Designing a minibinder against a bacterial DUF1488 family protein

The target, a DUF1488 family protein from bacteria: MNPQPKTGPVDVIRDGALKATIWENEGENGVYFSTVLARTYEDTDGRLRDTHSFTGSDLLRVAELARRAYEHVSEYRAALNHQHKADPDESLRDEYQHAM

The starting design, an 85-residue minibinder: SMSFEDALKQLEAARGKFKSNAFEAILLVLKAFHDAAKRDIGAENEDKIRFDLTLDPKTQAATITVDDDGNGTVFKLKGDPKAND

In silico complex, binder last:
């Protein structure tokens, strides 16, 4: 088994300026995943920045992006389980926040 | 943490305190997470799917956390306080 060094999020899913960033974290009960939803915009200086504020027209797209992100995590976990067994039957209150 | 049914009750109690578009988005994500979690662990294990829901009408913000016995996901929405419904 060859561990890989951490280089960033495990996946980024986009719908135009909207994105879902998926992070893998080490928690007390093993590996857990956090998904952060953001909208990328260009500020007045021309720099790209992320915000968690969404317009009304973005909300349905954000909801669909969140659904897609959850499926990506589920597929990733399933692939890990094929490599070896995991037993997640413990307390399920894990720390899962990850700053953008 | 709570069941999906209890999360729906908590969200419905906040109807009218959120702008309609924000409320609808929170509801759609909650349902989407529930459906995806049921696919992940099987509908017979629905009792193991746990939710936490934090709602702040003053800022129009919401956080939904779902965990399906080892697969946790969080959604954060910050509303636009200047937007009109």
């Amino acid at each position: 088994m060859n561990p890989q060094p951490k280089t960033g999020p495990v996946d980024v899913i986009r719908d135009g300026a909207l994105k879902a960033t998926i992070w893998e974290n080490e928690g007390e009960n093993g590996v857990y995943f956090s998904t952060v939803l953001a909208r990328t915009y260009e500020d007045t200086d021309g720099r790209l920045r992320d915000t968690h504020s969404f317009t009304g027209s973005d909300l349905l797209r954000v909801a669909e992006l969140a659904r897609r992100a959850y499926e990506h995590v589920s597929e990733y976990r399933a692939a890990l389980n094929h490599q070896h067994k995991a037993d997640p039957d413990e307390s399920l209150r894990d720390e899962y926040q990850h700053a953008m | 943490s709570m069941s999906f049914e209890d999360a729906l009750k908590q969200l419905e109690a906040a109807r009218g305190k959120f702008k309609s578009n924000a409320f609808e988005a929170i509801l759609l994500v909650l349902k989407a997470f529930h459906d995806a979690a049921k696919r992940d662990i099987g509908a017979e294990n629905e009792d193991k799917i746990r939710f936490d829901l934090t709602l702040d009408p003053k800022t129009q913000a919401a956080t939904i956390t779902v965990d399906d016995d080892g697969n946790g996901t969080v959604f954060k929405l910050k509303g636009d306080p200047k937007a009109n419904d």

The site on the target includes a helical stretch from Gly56 to Arg77, a strand from Tyr32 to Leu37, and a loop from His52 to Thr55. All structures and binding effects described here are computed, not measured in a laboratory. Each mutant is made from the best design so far, called the template.

Mutant 1. The binder receives glutamate in place of Asp68, on its second strand, and lysine in place of Gly72, on its third. The starting design has no reliable placement on the target, so the old contacts are unknown. The pair is predicted to improve binding and becomes the template. Glu68 rests against target Tyr70 and hydrogen bonds to it, while the Lys72 backbone bonds to target Arg77 and the backbone of target Phe33. Glutamate's longer reach may help, as may a less flexible strand, but the effects cannot be separated.

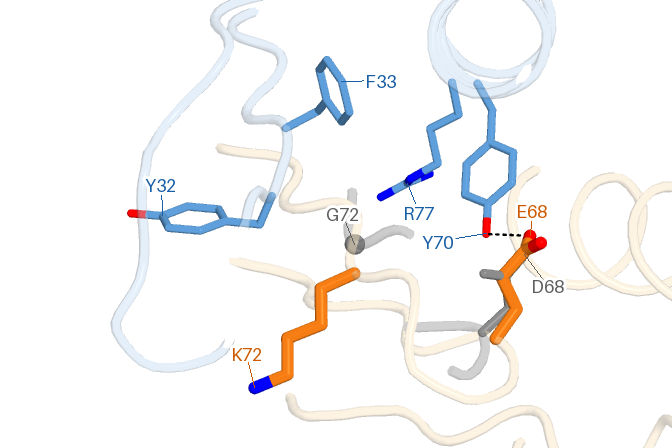
Lysine in place of Gly72 and glutamate in place of Asp68, with old side chains gray, new ones orange, and target Tyr32, Phe33, Tyr70 and Arg77 blue. The close-ups each come from a single predicted structure, whose polar contacts are dashed; a bond that most other predictions lack is treated as absent in the text.

Mutant 2. Phenylalanine goes in place of Asp80, a loop residue lying against target Ser53. This is predicted to impair binding, and the template stays. The ring lies against target Phe54 instead, an exchange that may suit the loop less well than a small polar side chain beside serine.

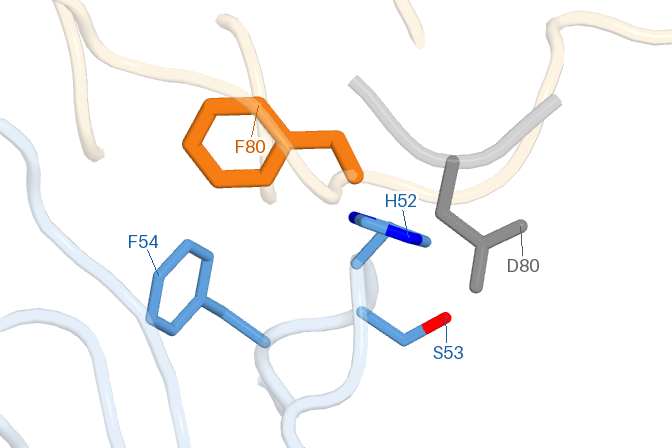
Phenylalanine in place of Asp80 near target His52, Ser53 and Phe54, with the old binder overlaid on the new pose.

Mutant 3. This has isoleucine in place of Ala37, which contacts target Tyr70 from the binder's second helix, and glycine in place of Lys76, whose backbone pairs with target Thr35. Binding is predicted to be impaired, so both are dropped. Ile37 still meets Tyr70, but Gly76 holds no lasting contact, and binder Arg39, Asp40 and Val66 lose interactions. Glycine may loosen the strand, or the bulkier isoleucine may displace the helix.

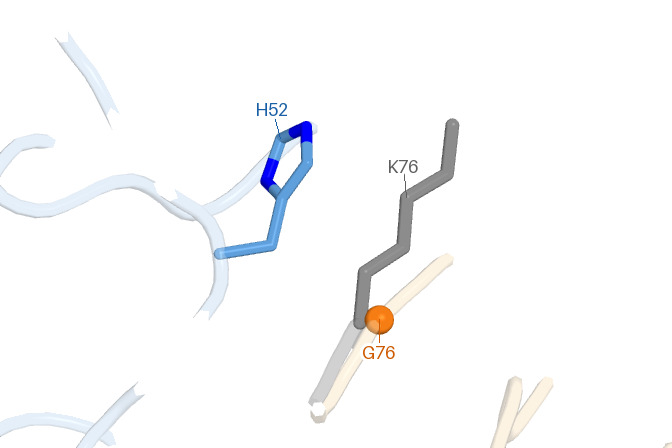
Glycine in place of Lys76 near target His52, with the old binder overlaid on the new pose.

Mutant 4. Valine stands in place of Leu77, a third-strand residue that grazes target Phe54. The mutation is predicted to impair binding and is discarded. The binder can no longer be placed reliably. Valine generally suits strands, so leucine's extra reach may be what matters.

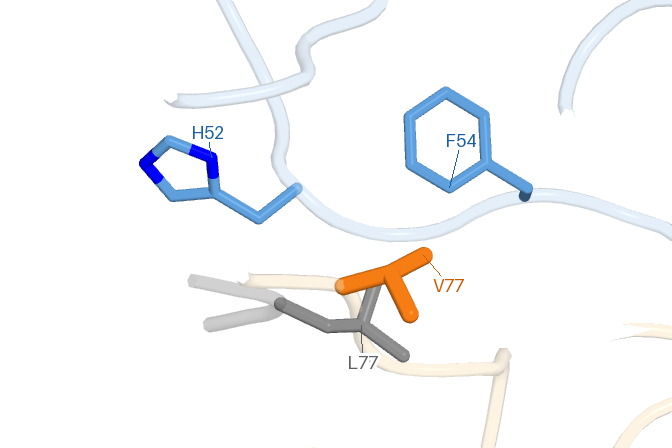
Valine in place of Leu77, with target His52 and Phe54.

Mutant 5. The second helix takes leucine in place of Arg39, which forms a salt bridge with target Glu71 but also sits near the positive target Arg67. The prediction is impaired binding, and arginine stays. No dependable bound arrangement emerges. Leucine cannot form the salt bridge, whose value probably outweighs the nearby repulsion.

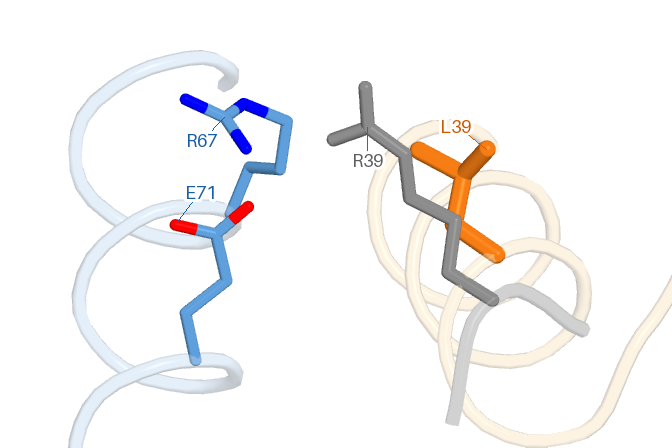
Leucine in place of Arg39, with target Arg67 and Glu71.

Mutant 6. Serine is tried in place of Ala25, a second-helix residue in light contact with target Leu59. It is predicted to impair binding and is not kept. The binder's position becomes uncertain, but a hydroxyl plausibly fits poorly beside a hydrophobic patch.

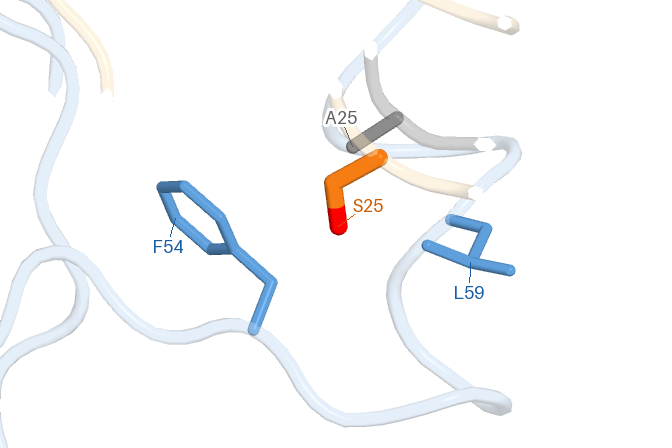
Serine in place of Ala25, with target Phe54 and Leu59.

Mutant 7. Lysine goes in place of Asn21, which brushes target Phe54, Thr55, Gly56 and Leu59 from early in the second helix. This is predicted to impair binding severely, leaving the template unchanged. Without a trustworthy model of the complex, one can only suggest that a long, charged side chain is hard to fit where the target's loop meets its helix.

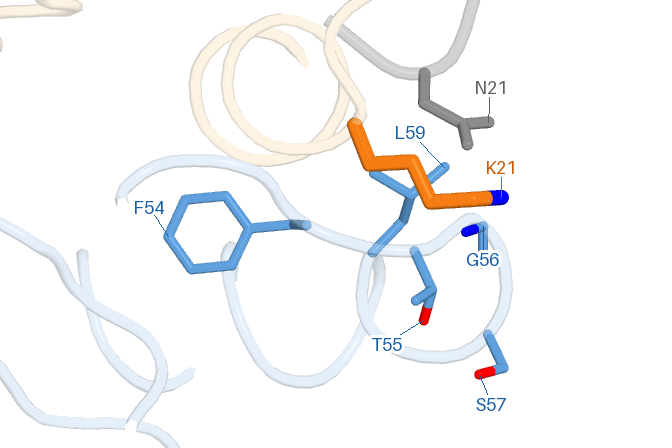
Lysine in place of Asn21, overlaid on the earlier pose, with target Phe54, Thr55, Gly56, Ser57 and Leu59.

Mutant 8. Two charges reverse, with lysine in place of Glu44, a loop residue with no persistent target contact, and glutamate in place of Lys76, the backbone partner of target Thr35. Together they are predicted to improve binding, and both are carried forward. Lys44 remains unengaged, while Glu76 makes backbone hydrogen bonds with both Thr35 and Leu37 of the target. Binder Asn21 also settles against target Thr55. Longer strand pairing is a likely reason, though neither mutation is tested alone.

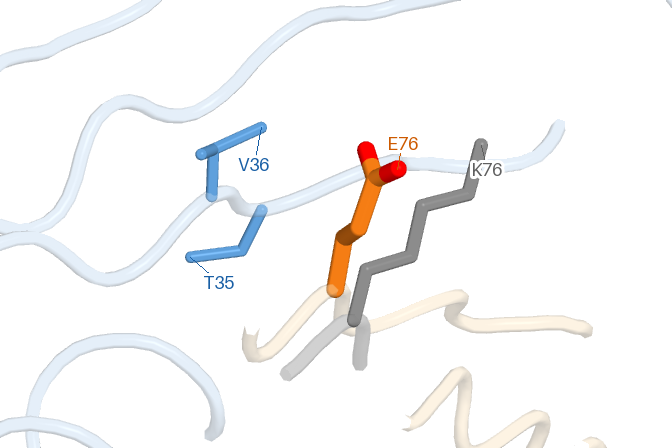
Glutamate in place of Lys76, with target Thr35 and Val36.

Mutant 9. Leucine stands in place of the binder's Phe33, which presses on target Ala66 and Tyr70 from the second helix. The change is predicted to improve binding greatly and joins the template. Leu33 keeps both contacts. Binder Val29, Ala32 and Ala37 now meet target Leu37, Ala63 and Tyr70, respectively, although Asn21 loses its packing against target Thr55. The smaller side chain probably lets the whole helix sit more snugly.

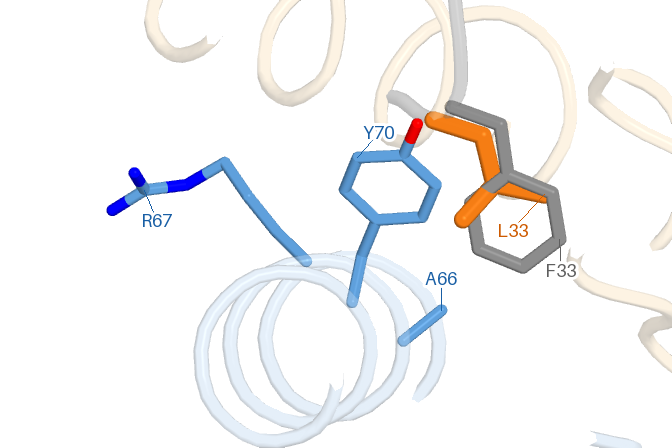
Leucine in place of binder Phe33, with target Ala66, Arg67 and Tyr70.

Mutant 10. The binder's tail takes arginine in place of Lys78, which lies against target Val36 and His52, and isoleucine in place of Ala83, which skims target Ser53. Predicted binding hardly changes, and neither is adopted. The new residues make the same contacts, so their added bulk seems to find no use.

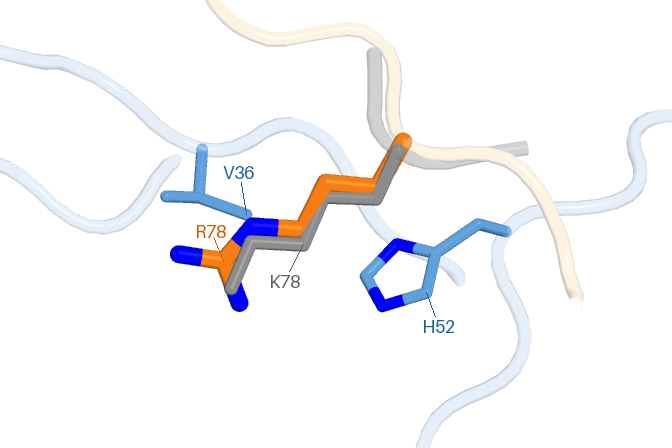
Arginine in place of Lys78, with target Val36 and His52.

Mutant 11. Leucine goes in place of Glu24, a second-helix residue just reaching target Leu59. Binding is predicted to stay about the same, so the template stands. Leu24 makes fuller contact with Leu59, but perhaps lies too near the interface's edge to matter.

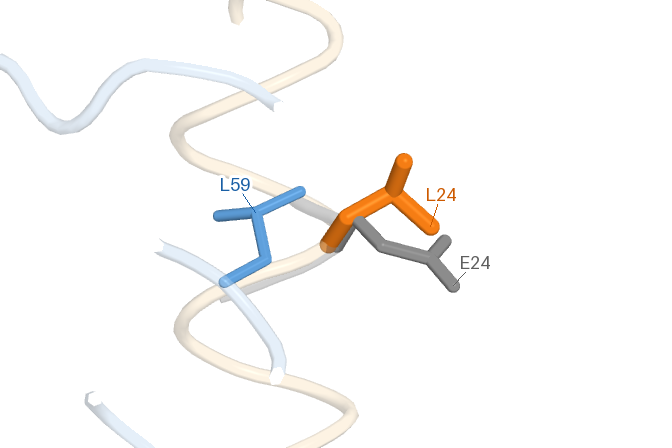
Leucine in place of Glu24, with target Leu59.

Mutant 12. This combines valine in place of Ala25, which lightly touches target Phe54 and Leu59, with leucine in place of Glu68, which hydrogen bonds to target Tyr70. The predicted effect is neutral, and both are set aside. Val25 nestles against target Phe54, Leu59 and Val62. Leu68 only grazes Tyr70, while binder Asp40 gains packing and a hydrogen bond there. Gains and losses may cancel.

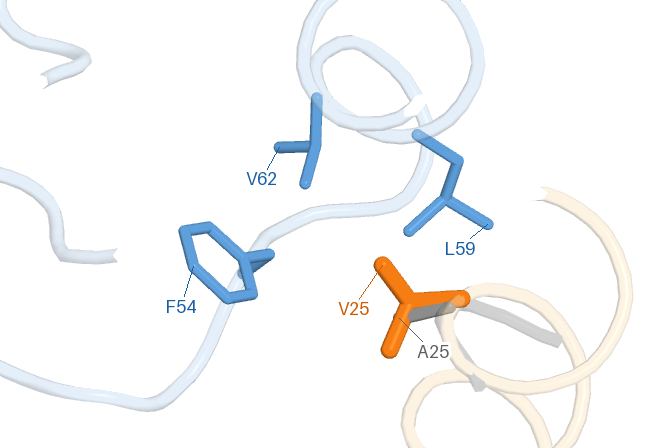
Valine in place of Ala25, with target Phe54, Leu59 and Val62.

Mutant 13. The second helix receives tyrosine in place of Glu24, at the fringe of target Leu59, and leucine in place of Asp40, which hydrogen bonds to target Ser74. Little change in binding is predicted, and the template is retained. Tyr24 scarcely reaches Leu59, while Leu40 lies against target Tyr70 and Glu71, possibly making up for the lost bond.

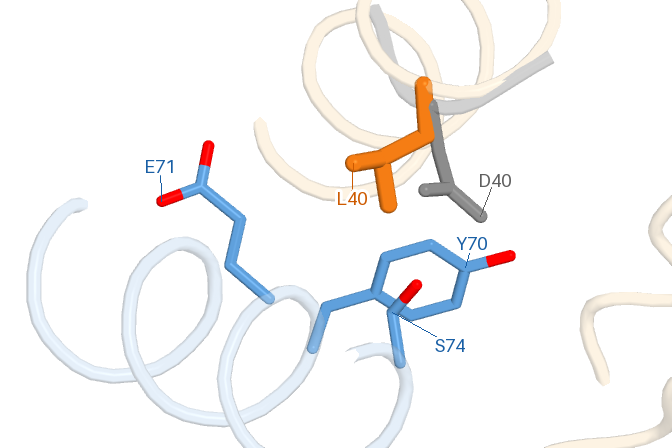
Leucine in place of Asp40, with target Tyr70, Glu71 and Ser74.

Mutant 14. Alanine goes in place of Asp40, the partner of target Ser74, and isoleucine in place of Phe75, a third-strand residue set among target Thr35, Ala66, Ala69 and Tyr70. Predicted binding is essentially unchanged, and neither is kept. Ala40 only brushes Ser74, and Ile75 contacts target Leu37 instead. Binder Val29 loses that same leucine, and Asn21 loses a hydrogen bond to the target Phe54 backbone. The contacts do not explain why these losses cost so little.

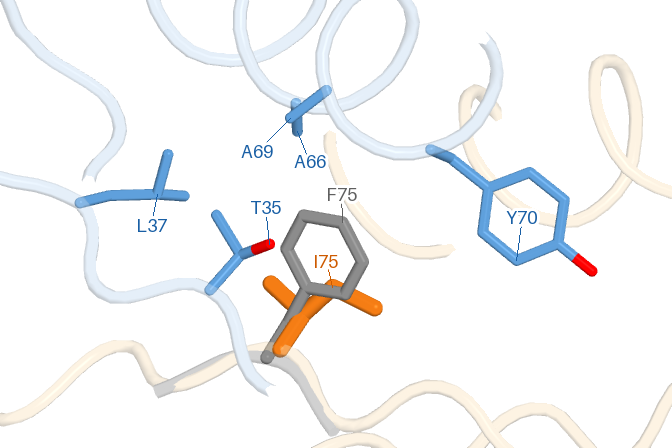
Isoleucine in place of Phe75, with target Thr35, Leu37, Ala66, Ala69 and Tyr70.

Mutant 15. This has asparagine in place of Phe75, which bridges the target's strand and helix, and methionine in place of Asp80, now in faint contact with target Thr51 and Ser53. The pair is predicted to impair binding and is dropped. Asn75 merely grazes target Thr35, and Met80 skims target His52 and Ser53, although binder Thr73 gains contact with target Val73. Lost hydrophobic packing at position 75 is a plausible cause, but replacing Asp80 may contribute, as mutant 2 suggests.

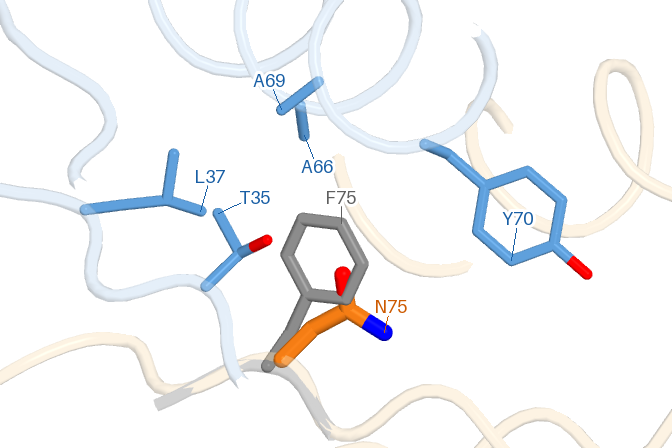
Asparagine in place of Phe75, with target Thr35, Leu37, Ala66, Ala69 and Tyr70.

Mutant 16. Proline is tried in place of Ser20, which has no sustained contact with the target. Binding is predicted to be much the same, and serine stays. Pro20 is likewise unengaged, and is probably tolerated because proline disturbs a helix least near its start.

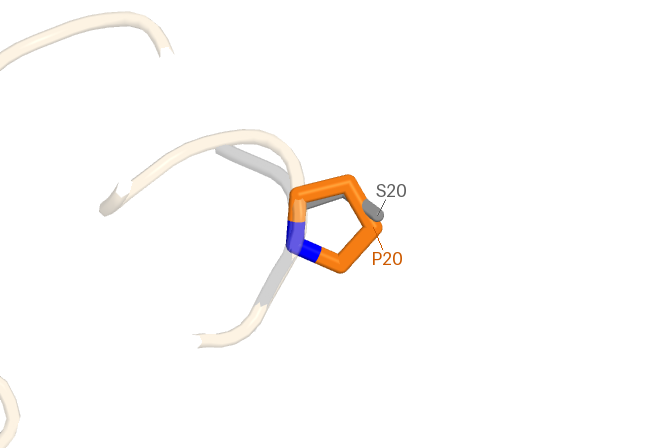
Proline in place of Ser20, with no target residue near enough to draw.

The best design overall is mutant 9, predicted to bind far better than the start. It carries Leu33, Lys44, Glu68, Lys72 and Glu76.

Its sequence: SMSFEDALKQLEAARGKFKSNAFEAILLVLKALHDAAKRDIGAKNEDKIRFDLTLDPKTQAATITVDEDGNKTVFELKGDPKAND

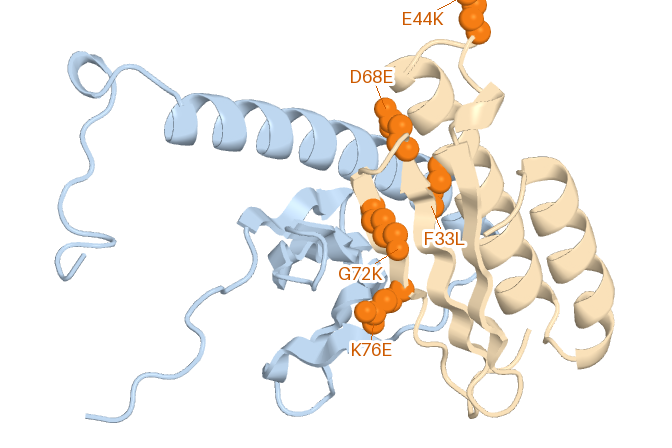
The final complex, with the target pale blue, the binder pale orange, and side chains that differ from the start as orange spheres.

The predictions favor a binder that pairs a strand with the target's strand and lays a helix along its helix. Binder Lys72, Val74 and Glu76 bond to target Phe33, Thr35 and Leu37 through the backbone, so this stretch appears to need residues that hold a strand's shape, with glycine best avoided. On the binder's helix, Leu28, Val29, Ala32, Leu33, Ala36 and Ala37 form a compact nonpolar face, with leucine strongly preferred to phenylalanine at position 33. Binder Val66, Glu68, Thr73 and Phe75 help surround target Tyr70.

Around this core, the predictions favor a hydrophobic residue at binder position 75, leucine over valine at 77, and arginine at 39 to pair with target Glu71. They also favor asparagine at 21, a small nonpolar residue at 25, and aspartate over large hydrophobic residues at 80. Positions 20, 24, 40, 78 and 83 appear tolerant of the mutations tried. Polar side chains at 25 or 75 look unfavorable, and the clearest thing to avoid is lysine at 21, beside the target's loop.